# Shaping a minibinder against pyridoxamine 5'-phosphate oxidase

The binder covers a patch of pyridoxamine 5'-phosphate oxidase from Bacteroidota where a leucine-bearing helix meets an acidic loop and neighbouring strands. Every structure and outcome here comes from computation, with nothing measured in a lab.

Target sequence: MMINTDFLYSFIARHPYAVVASVNEENRPESALVGIAVTPELEIIFDTVRASRKYKNLLLHPATAVVIGWENEQTLQLEGNARLLSDKQDHHLLETYFTAFPDGRDRIKTMDGLVHFCIKPNWIRFSDFIHHVIKEEYF

Starting binder, 85 residues: GMTPLQRDHLDAVKAAVDDESLSTAEVIAAGYRANLDFLRRSRAEGISEDEIYESLAKLPFIFNAWLDKRAGRGADVDPDDVFAD

Predicted structure:
Amino acid sequence: MMINTDFLYSFIARHPYAVVASVNEENRPESALVGIAVTPELEIIFDTVRASRKYKNLLLHPATAVVIGWENEQTLQLEGNARLLSDKQDHHLLETYFTAFPDGRDRIKTMDGLVHFCIKPNWIRFSDFIHHVIKEEYF
Amino acid sequence: GMTPLQRDHLDAVKAAVDDESLSTAEVIAAGYRANLDFLRRSRAEGISEDEIYESLAKLPFIFNAWLDKRAGRGADVDPDDVFAD
Repeated sequence: MMINTDFLYSFIARHPYAVVASVNEENRPESALVGIAVTPELEIIFDTVRASRKYKNLLLHPATAVVIGWENEQTLQLEGNARLLSDKQDHHLLETYFTAFPDGRDRIKTMDGLVHFCIKPNWIRFSDFIHHVIKEEYF
Repeated sequence: GMTPLQRDHLDAVKAAVDDESLSTAEVIAAGYRANLDFLRRSRAEGISEDEIYESLAKLPFIFNAWLDKRAGRGADVDPDDVFAD
């Protein structure tokens, strides 16, 4: 099968969690596990809280990296820029996230400081080490 | 209205966005430096971390709108309208 945007979307959509990397104010790396949703344009949406280190890191420096998938010798690496979502401007992205995580809508009401980020990719690499496939896409 | 530190931040970012000799990556890096400068100067004036990060949550909206306009996408944004409340 050809590895194209539809393949990458389907791969990401099957993975409810990813590791997100960010850089703190001292230029040191930090990573965290997040629940993710994805758009057909390969945008990644996740939630976090204002108290988290990743919230502060990504507001200071939006450049981020993401790893998705670690089973069956398949993995995806994504680099991009994160931005904070707002209810008024980003309704469709928030709805994409709530479709993947229906309880996320209730968490907004019950968790102080809950926010959502969207990562717009500028580079993706998919690797399948069983079939010796590597595919890169630039945006 | 905007505080003087918020205005200084946006002036620096606008200068980078308007500089057509810079790549997109260079403009984004200038945004990061402006964010760090804003954070450090705000701390020096005794502004709380919560207030600082409230500003850092709003300022990228303007920066991202300017980046989109620079790339041929979308309309300009007036910072005074964003901080009118």

The binder's helix 2 faces target E25, N27, L59, L60 and H61, while its helix 3 reaches target K56 and Q89. Each candidate makes one mutation in the template, the best design so far, and is compared with it.

## The surface around target E25 and L60

Binder R43, in helix 2, forms a salt bridge with target E25. Would R43→H make the complex more or less stable?

Result: Predicted to be far less stable. No reliable binding position emerges. Histidine is shorter and mostly uncharged, so it probably cannot sustain the bridge.

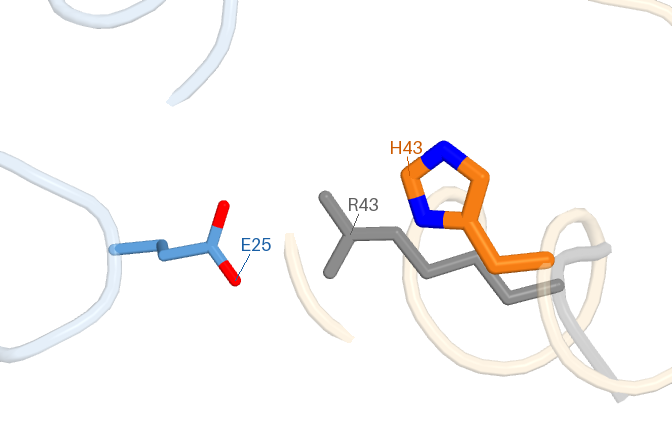
R43→H is overlaid on the template's pose near target E25, with the old side chain gray, the new one orange and target residues blue. Dashes in these pictures mark polar contacts in a single prediction; some don't hold up in repeat predictions, and the text doesn't count them.

Binder L39, one turn earlier, rests against target E25 and L60. Is L39→E predicted to be the better binder?

Result: No, predicted much worse. Its placement becomes uncertain, plausibly because a negative charge replaces a hydrophobic contact beside an acidic residue.

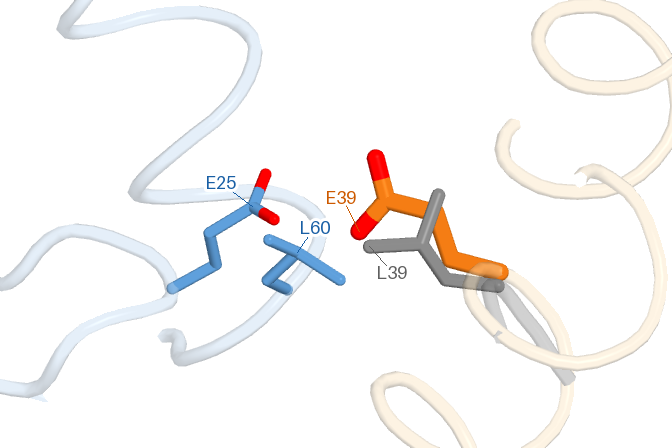
L39→E is overlaid on the template's pose beside target E25 and L60.

What is the likely effect of R43→S, again at the salt bridge to target E25?

Result: Likely a large loss in predicted binding. No convincing complex forms. Serine offers neither arginine's reach nor its charge.

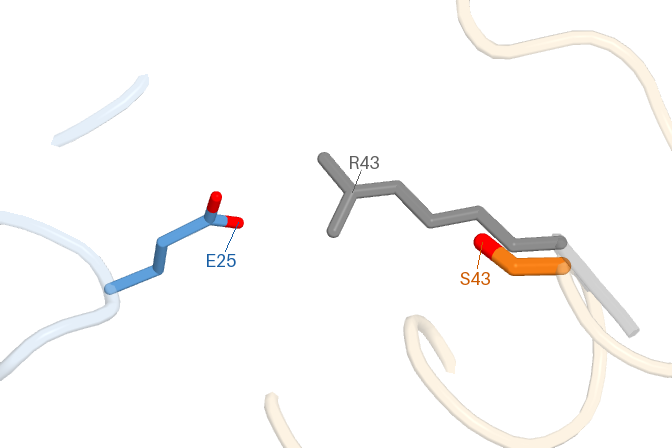
R43→S is shown with target E25.

Binder L56, in helix 3, grazes target L59 and L60. Does L56→M gain or lose affinity?

Result: It is predicted to lose a great deal. The binder has no dependable placement. Such light contacts do not explain this, though leucine's shape may help support the binder's helices.

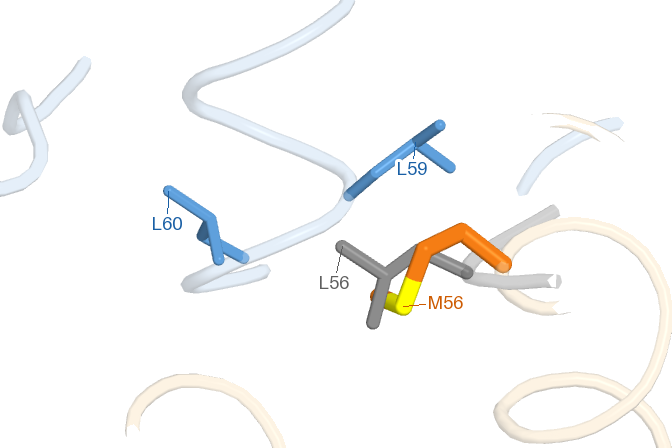
L56→M is overlaid on the template's pose near target L59 and L60.

Binder N35, in helix 2, hydrogen-bonds to the backbone of target L59 and L60 and lies against L60. Would N35→D raise or lower the complex's stability?

Result: Computed stability falls sharply. The docking becomes unreliable. Aspartate has a similar size, but its charge probably sits badly among leucines and backbone carbonyls.

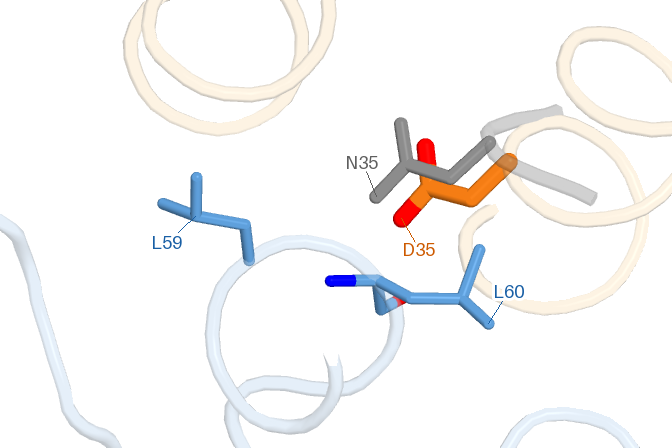
N35→D is shown with target L59 and L60.

## Target L59 and the surrounding patch

Binder P60, in helix 3, has no consistent target contact. Is P60→N predicted to bind better?

Result: Yes, predicted better, and it becomes the template. Binder N60 hydrogen-bonds to the backbone of target L59, and binder Y53 now meets that leucine. Removing proline, which lacks a backbone NH, may also relax the helix.

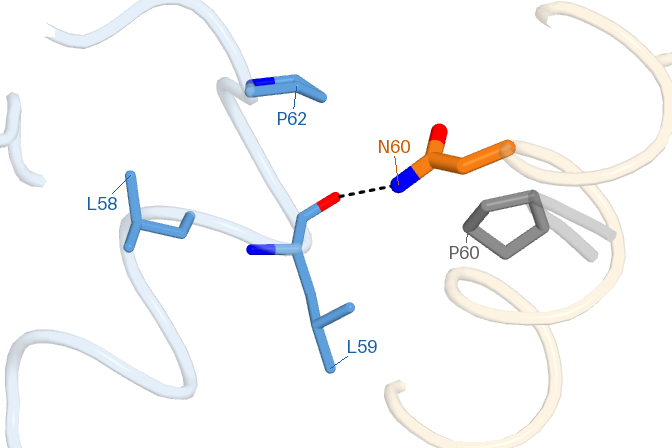
P60→N is shown with target L58, L59 and P62.

Binder N35 now touches target L60 and bonds to its backbone. What is N35→I likely to do?

Result: Predicted binding drops steeply. Isoleucine still touches target L60 but cannot make the bond. Binder N60 trades its bond to target L59 for simple packing, and binder L36 leaves target L60. The branched, nonpolar side chain may crowd this spot.

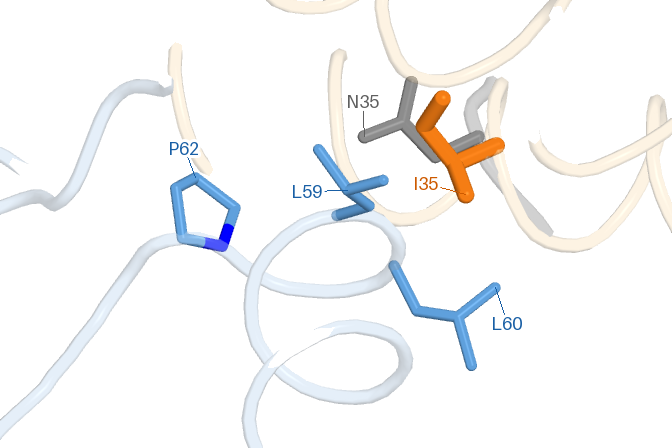
N35→I is shown with target L59, L60 and P62.

Binder R40, in helix 2, only brushes target E25. Does R40→K gain or lose affinity?

Result: Neither; predicted affinity is conserved, and the template stays. Lysine makes no lasting contact, and binder R73 moves away from the similarly charged target K120. Arginine's light touch apparently contributes little.

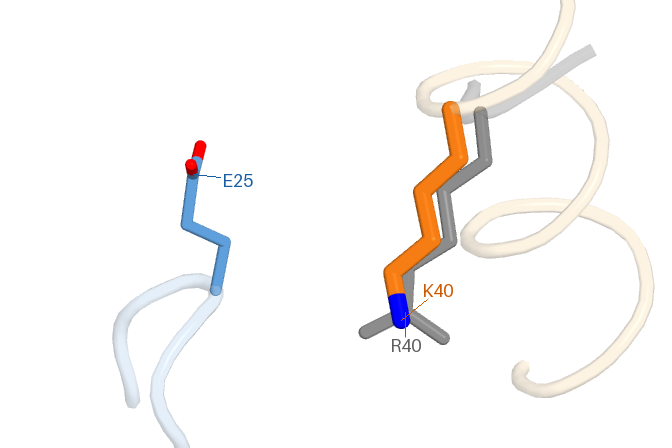
R40→K is shown with target E25.

Binder N60 bonds to the backbone of target L59. Would N60→K make the complex more or less stable?

Result: About equally stable in the prediction, so asparagine stays. Lysine lies against target L59 and P62. Binder Y53 loses target L59, while binder I28, Y32 and L36 add contacts. The bond seems replaceable, suggesting that removing proline matters more.

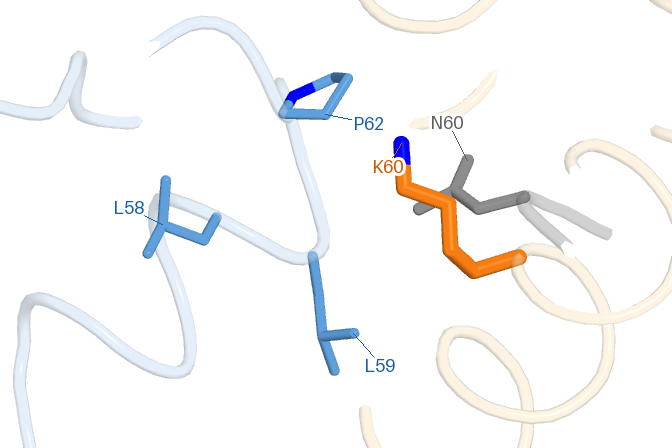
N60→K is shown with target L58, L59 and P62.

Binder L39 still touches target E25 and L60. Is L39→E predicted to bind better in this template?

Result: No, predicted worse. Glutamate keeps contact with target L60 but puts its charge near target E25, and binder L36 loses target L60. A new salt bridge from binder E49 to target K56 apparently cannot offset the repulsion.

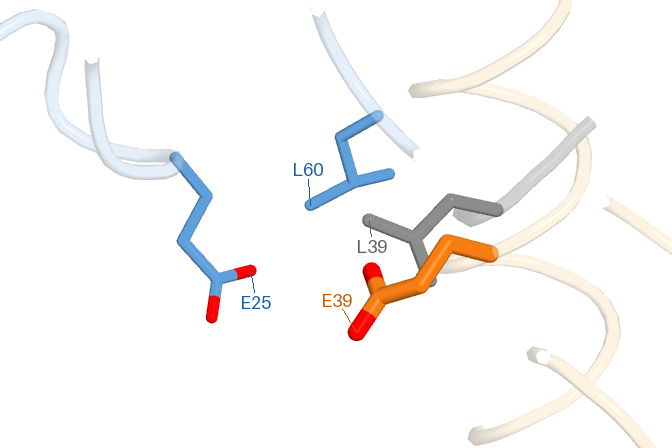
L39→E is shown with target E25 and L60.

Binder A57, in helix 3, lightly touches target L59 and L84. What is the likely effect of A57→M?

Result: Likely no real change in predicted binding, so alanine stays. Methionine reaches target L84 and binder I28 meets target P62, but binder L36 loses target L60. These changes may cancel out.

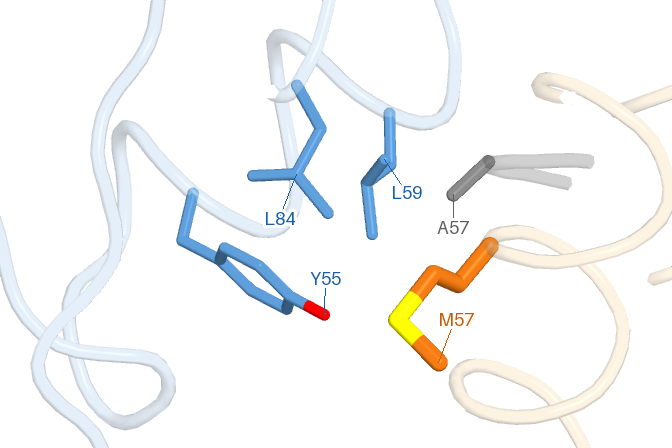
A57→M is shown with target Y55, L59 and L84.

Binder R43 still pairs with target E25. Does R43→M gain or lose affinity?

Result: It loses predicted affinity. Methionine finds no regular partner, although binder E49 forms a salt bridge with target K56. Length without charge seems insufficient.

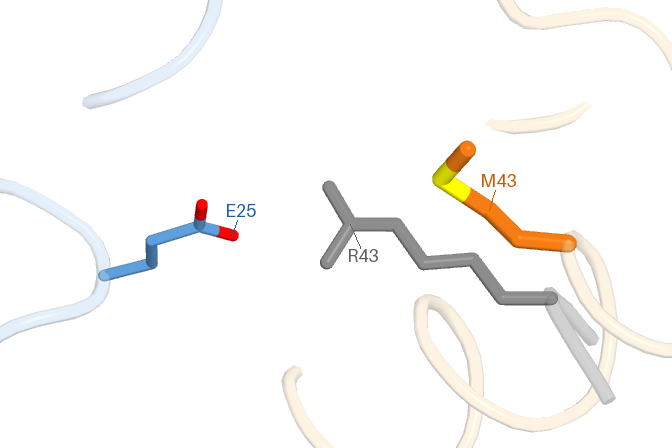
R43→M is shown with target E25.

Would R43→L, at that same bridge to target E25, make the complex more or less stable?

Result: Far less stable, by prediction. No trustworthy arrangement appears. Leucine cannot pair with a carboxylate, which again points to arginine's charge.

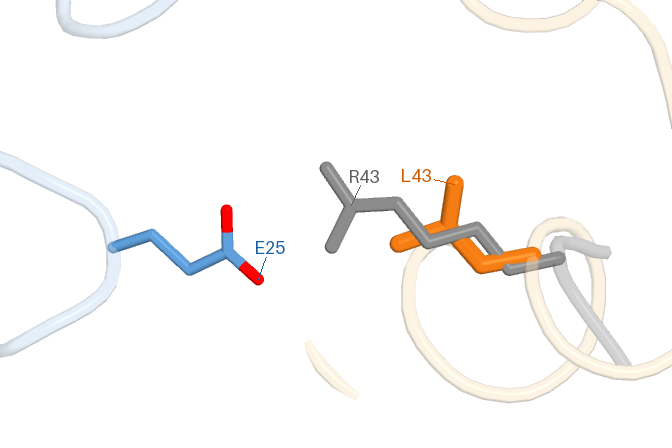
R43→L is overlaid on the template's pose near target E25.

## The target's strands, loops and leucine pair

Binder N64, in helix 3, skims target R83 on a strand. Is N64→Q predicted to be the better binder?

Result: Yes, predicted better, and it is carried forward. Glutamine only grazes target N81. Binder L56 and N60 gain packing against target L59 and P62 respectively, while binder L36 loses target L60 and binder R73 leaves target K120. The benefit may be indirect, perhaps because glutamine suits helices better.

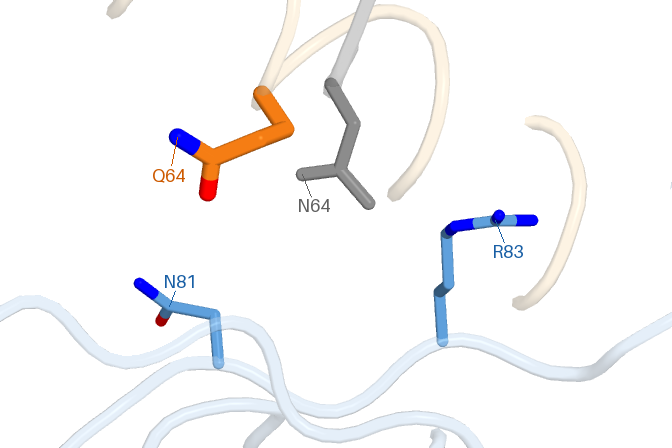
N64→Q is shown with target N81 and R83.

Binder N35 retains its hydrogen bond to the backbone of target L60. What is the likely effect of N35→S?

Result: Likely a gain in predicted binding, and the template takes on the mutation. Serine touches target L60 without that bond. Binder Y32 gains bonds to the backbone of target N24 and N27, and binder I28 meets target P62, though helix 3 gives up some packing. A small, neutral side chain may let helix 2 settle closer than aspartate or isoleucine does.

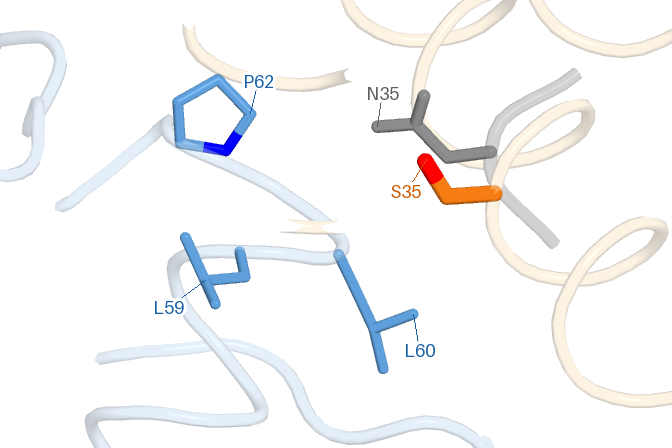
N35→S is shown with target L59, L60 and P62.

Binder F61, in helix 3, leans on target Q89. Does F61→Y gain or lose affinity?

Result: Neither; computed affinity holds, and phenylalanine stays. Tyrosine keeps the contact and adds a hydrogen bond to target Q89. That bond may merely replace one with water.

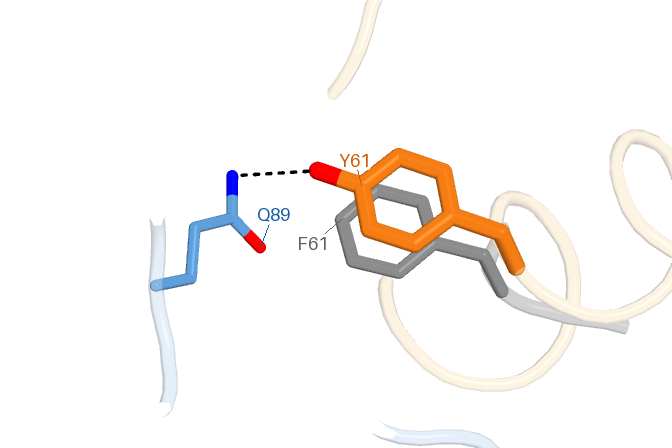
F61→Y is shown with target Q89.

Binder L56 makes only faint contact with target L59 and L60. Would L56→Y make the complex more or less stable?

Result: Predicted to be much less stable. Tyrosine presses on both leucines, and binder D68 pairs with target K120. However, binder L39 loses target L60, and binder Q64 loses the bond it makes in the template to the backbone of target A82. As with methionine, departing from leucine's shape may disturb the helices.

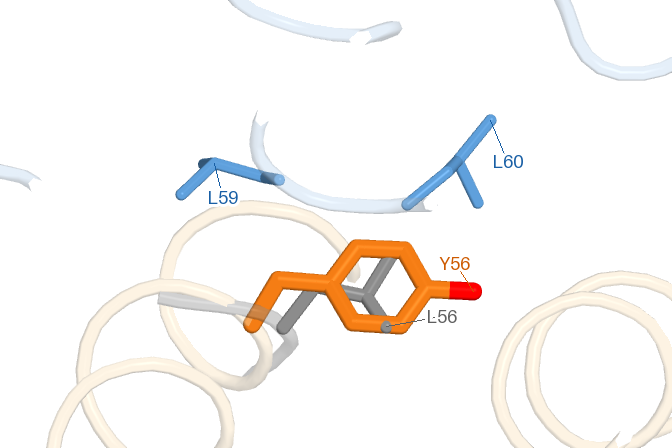
L56→Y is shown with target L59 and L60.

Binder Y32, in helix 2, bonds to the backbone of target N24 and N27 and nestles against target N27, L60 and H61. Is Y32→N predicted to bind better?

Result: No, predicted far worse. Asparagine retains only target H61. Binder I28 and F61 lose their contacts, while binder Y53 and N60 rearrange theirs. Asparagine is probably too short to provide both the packing and the bonds.

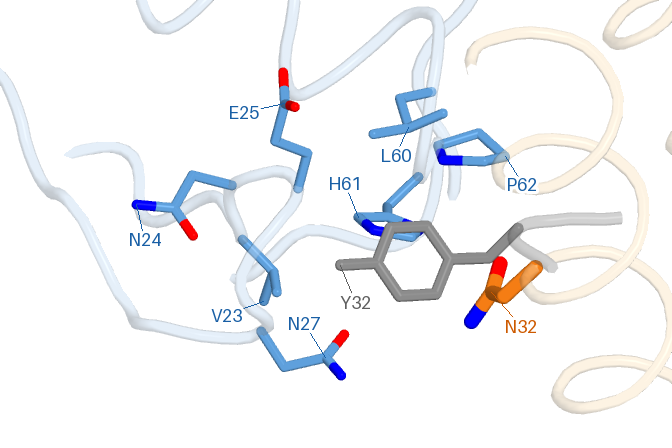
Y32→N is shown with target V23, N24, E25, N27, L60, H61 and P62.

## The whole interface

The best design carries N35→S/P60→N/N64→Q. It is predicted to bind far better than the starting design, with a confidently modelled interface.

Final binder: GMTPLQRDHLDAVKAAVDDESLSTAEVIAAGYRASLDFLRRSRAEGISEDEIYESLAKLNFIFQAWLDKRAGRGADVDPDDVFAD

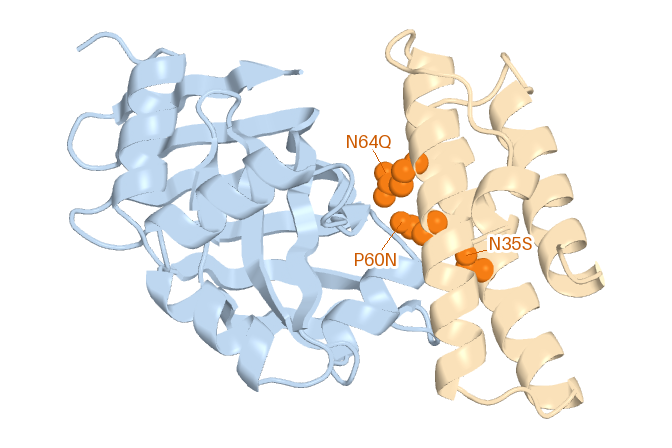
The final complex shows the target in pale blue and the binder in pale orange, with side chains that differ from the start as orange spheres.

The predictions favor a helix 2 that holds target E25 and L60 together. On the binder, that means arginine at 43 for the salt bridge, hydrophobic leucine at 39, tyrosine at 32 for packing and backbone bonds, and small, neutral serine at 35.

In the binder's helix 3, they favor leucine at 56, asparagine or lysine over proline at 60, and glutamine at 64 beside target A82 and R83. Lysine at 40, methionine at 57 and tyrosine at 61 are tolerated without predicted benefit.

They disfavor acidic side chains at binder positions 35 and 39, isoleucine at 35, loss of the charge at 43, a short side chain at 32, and methionine or tyrosine at 56. An added contact appears useful only when the rest of the interface still fits.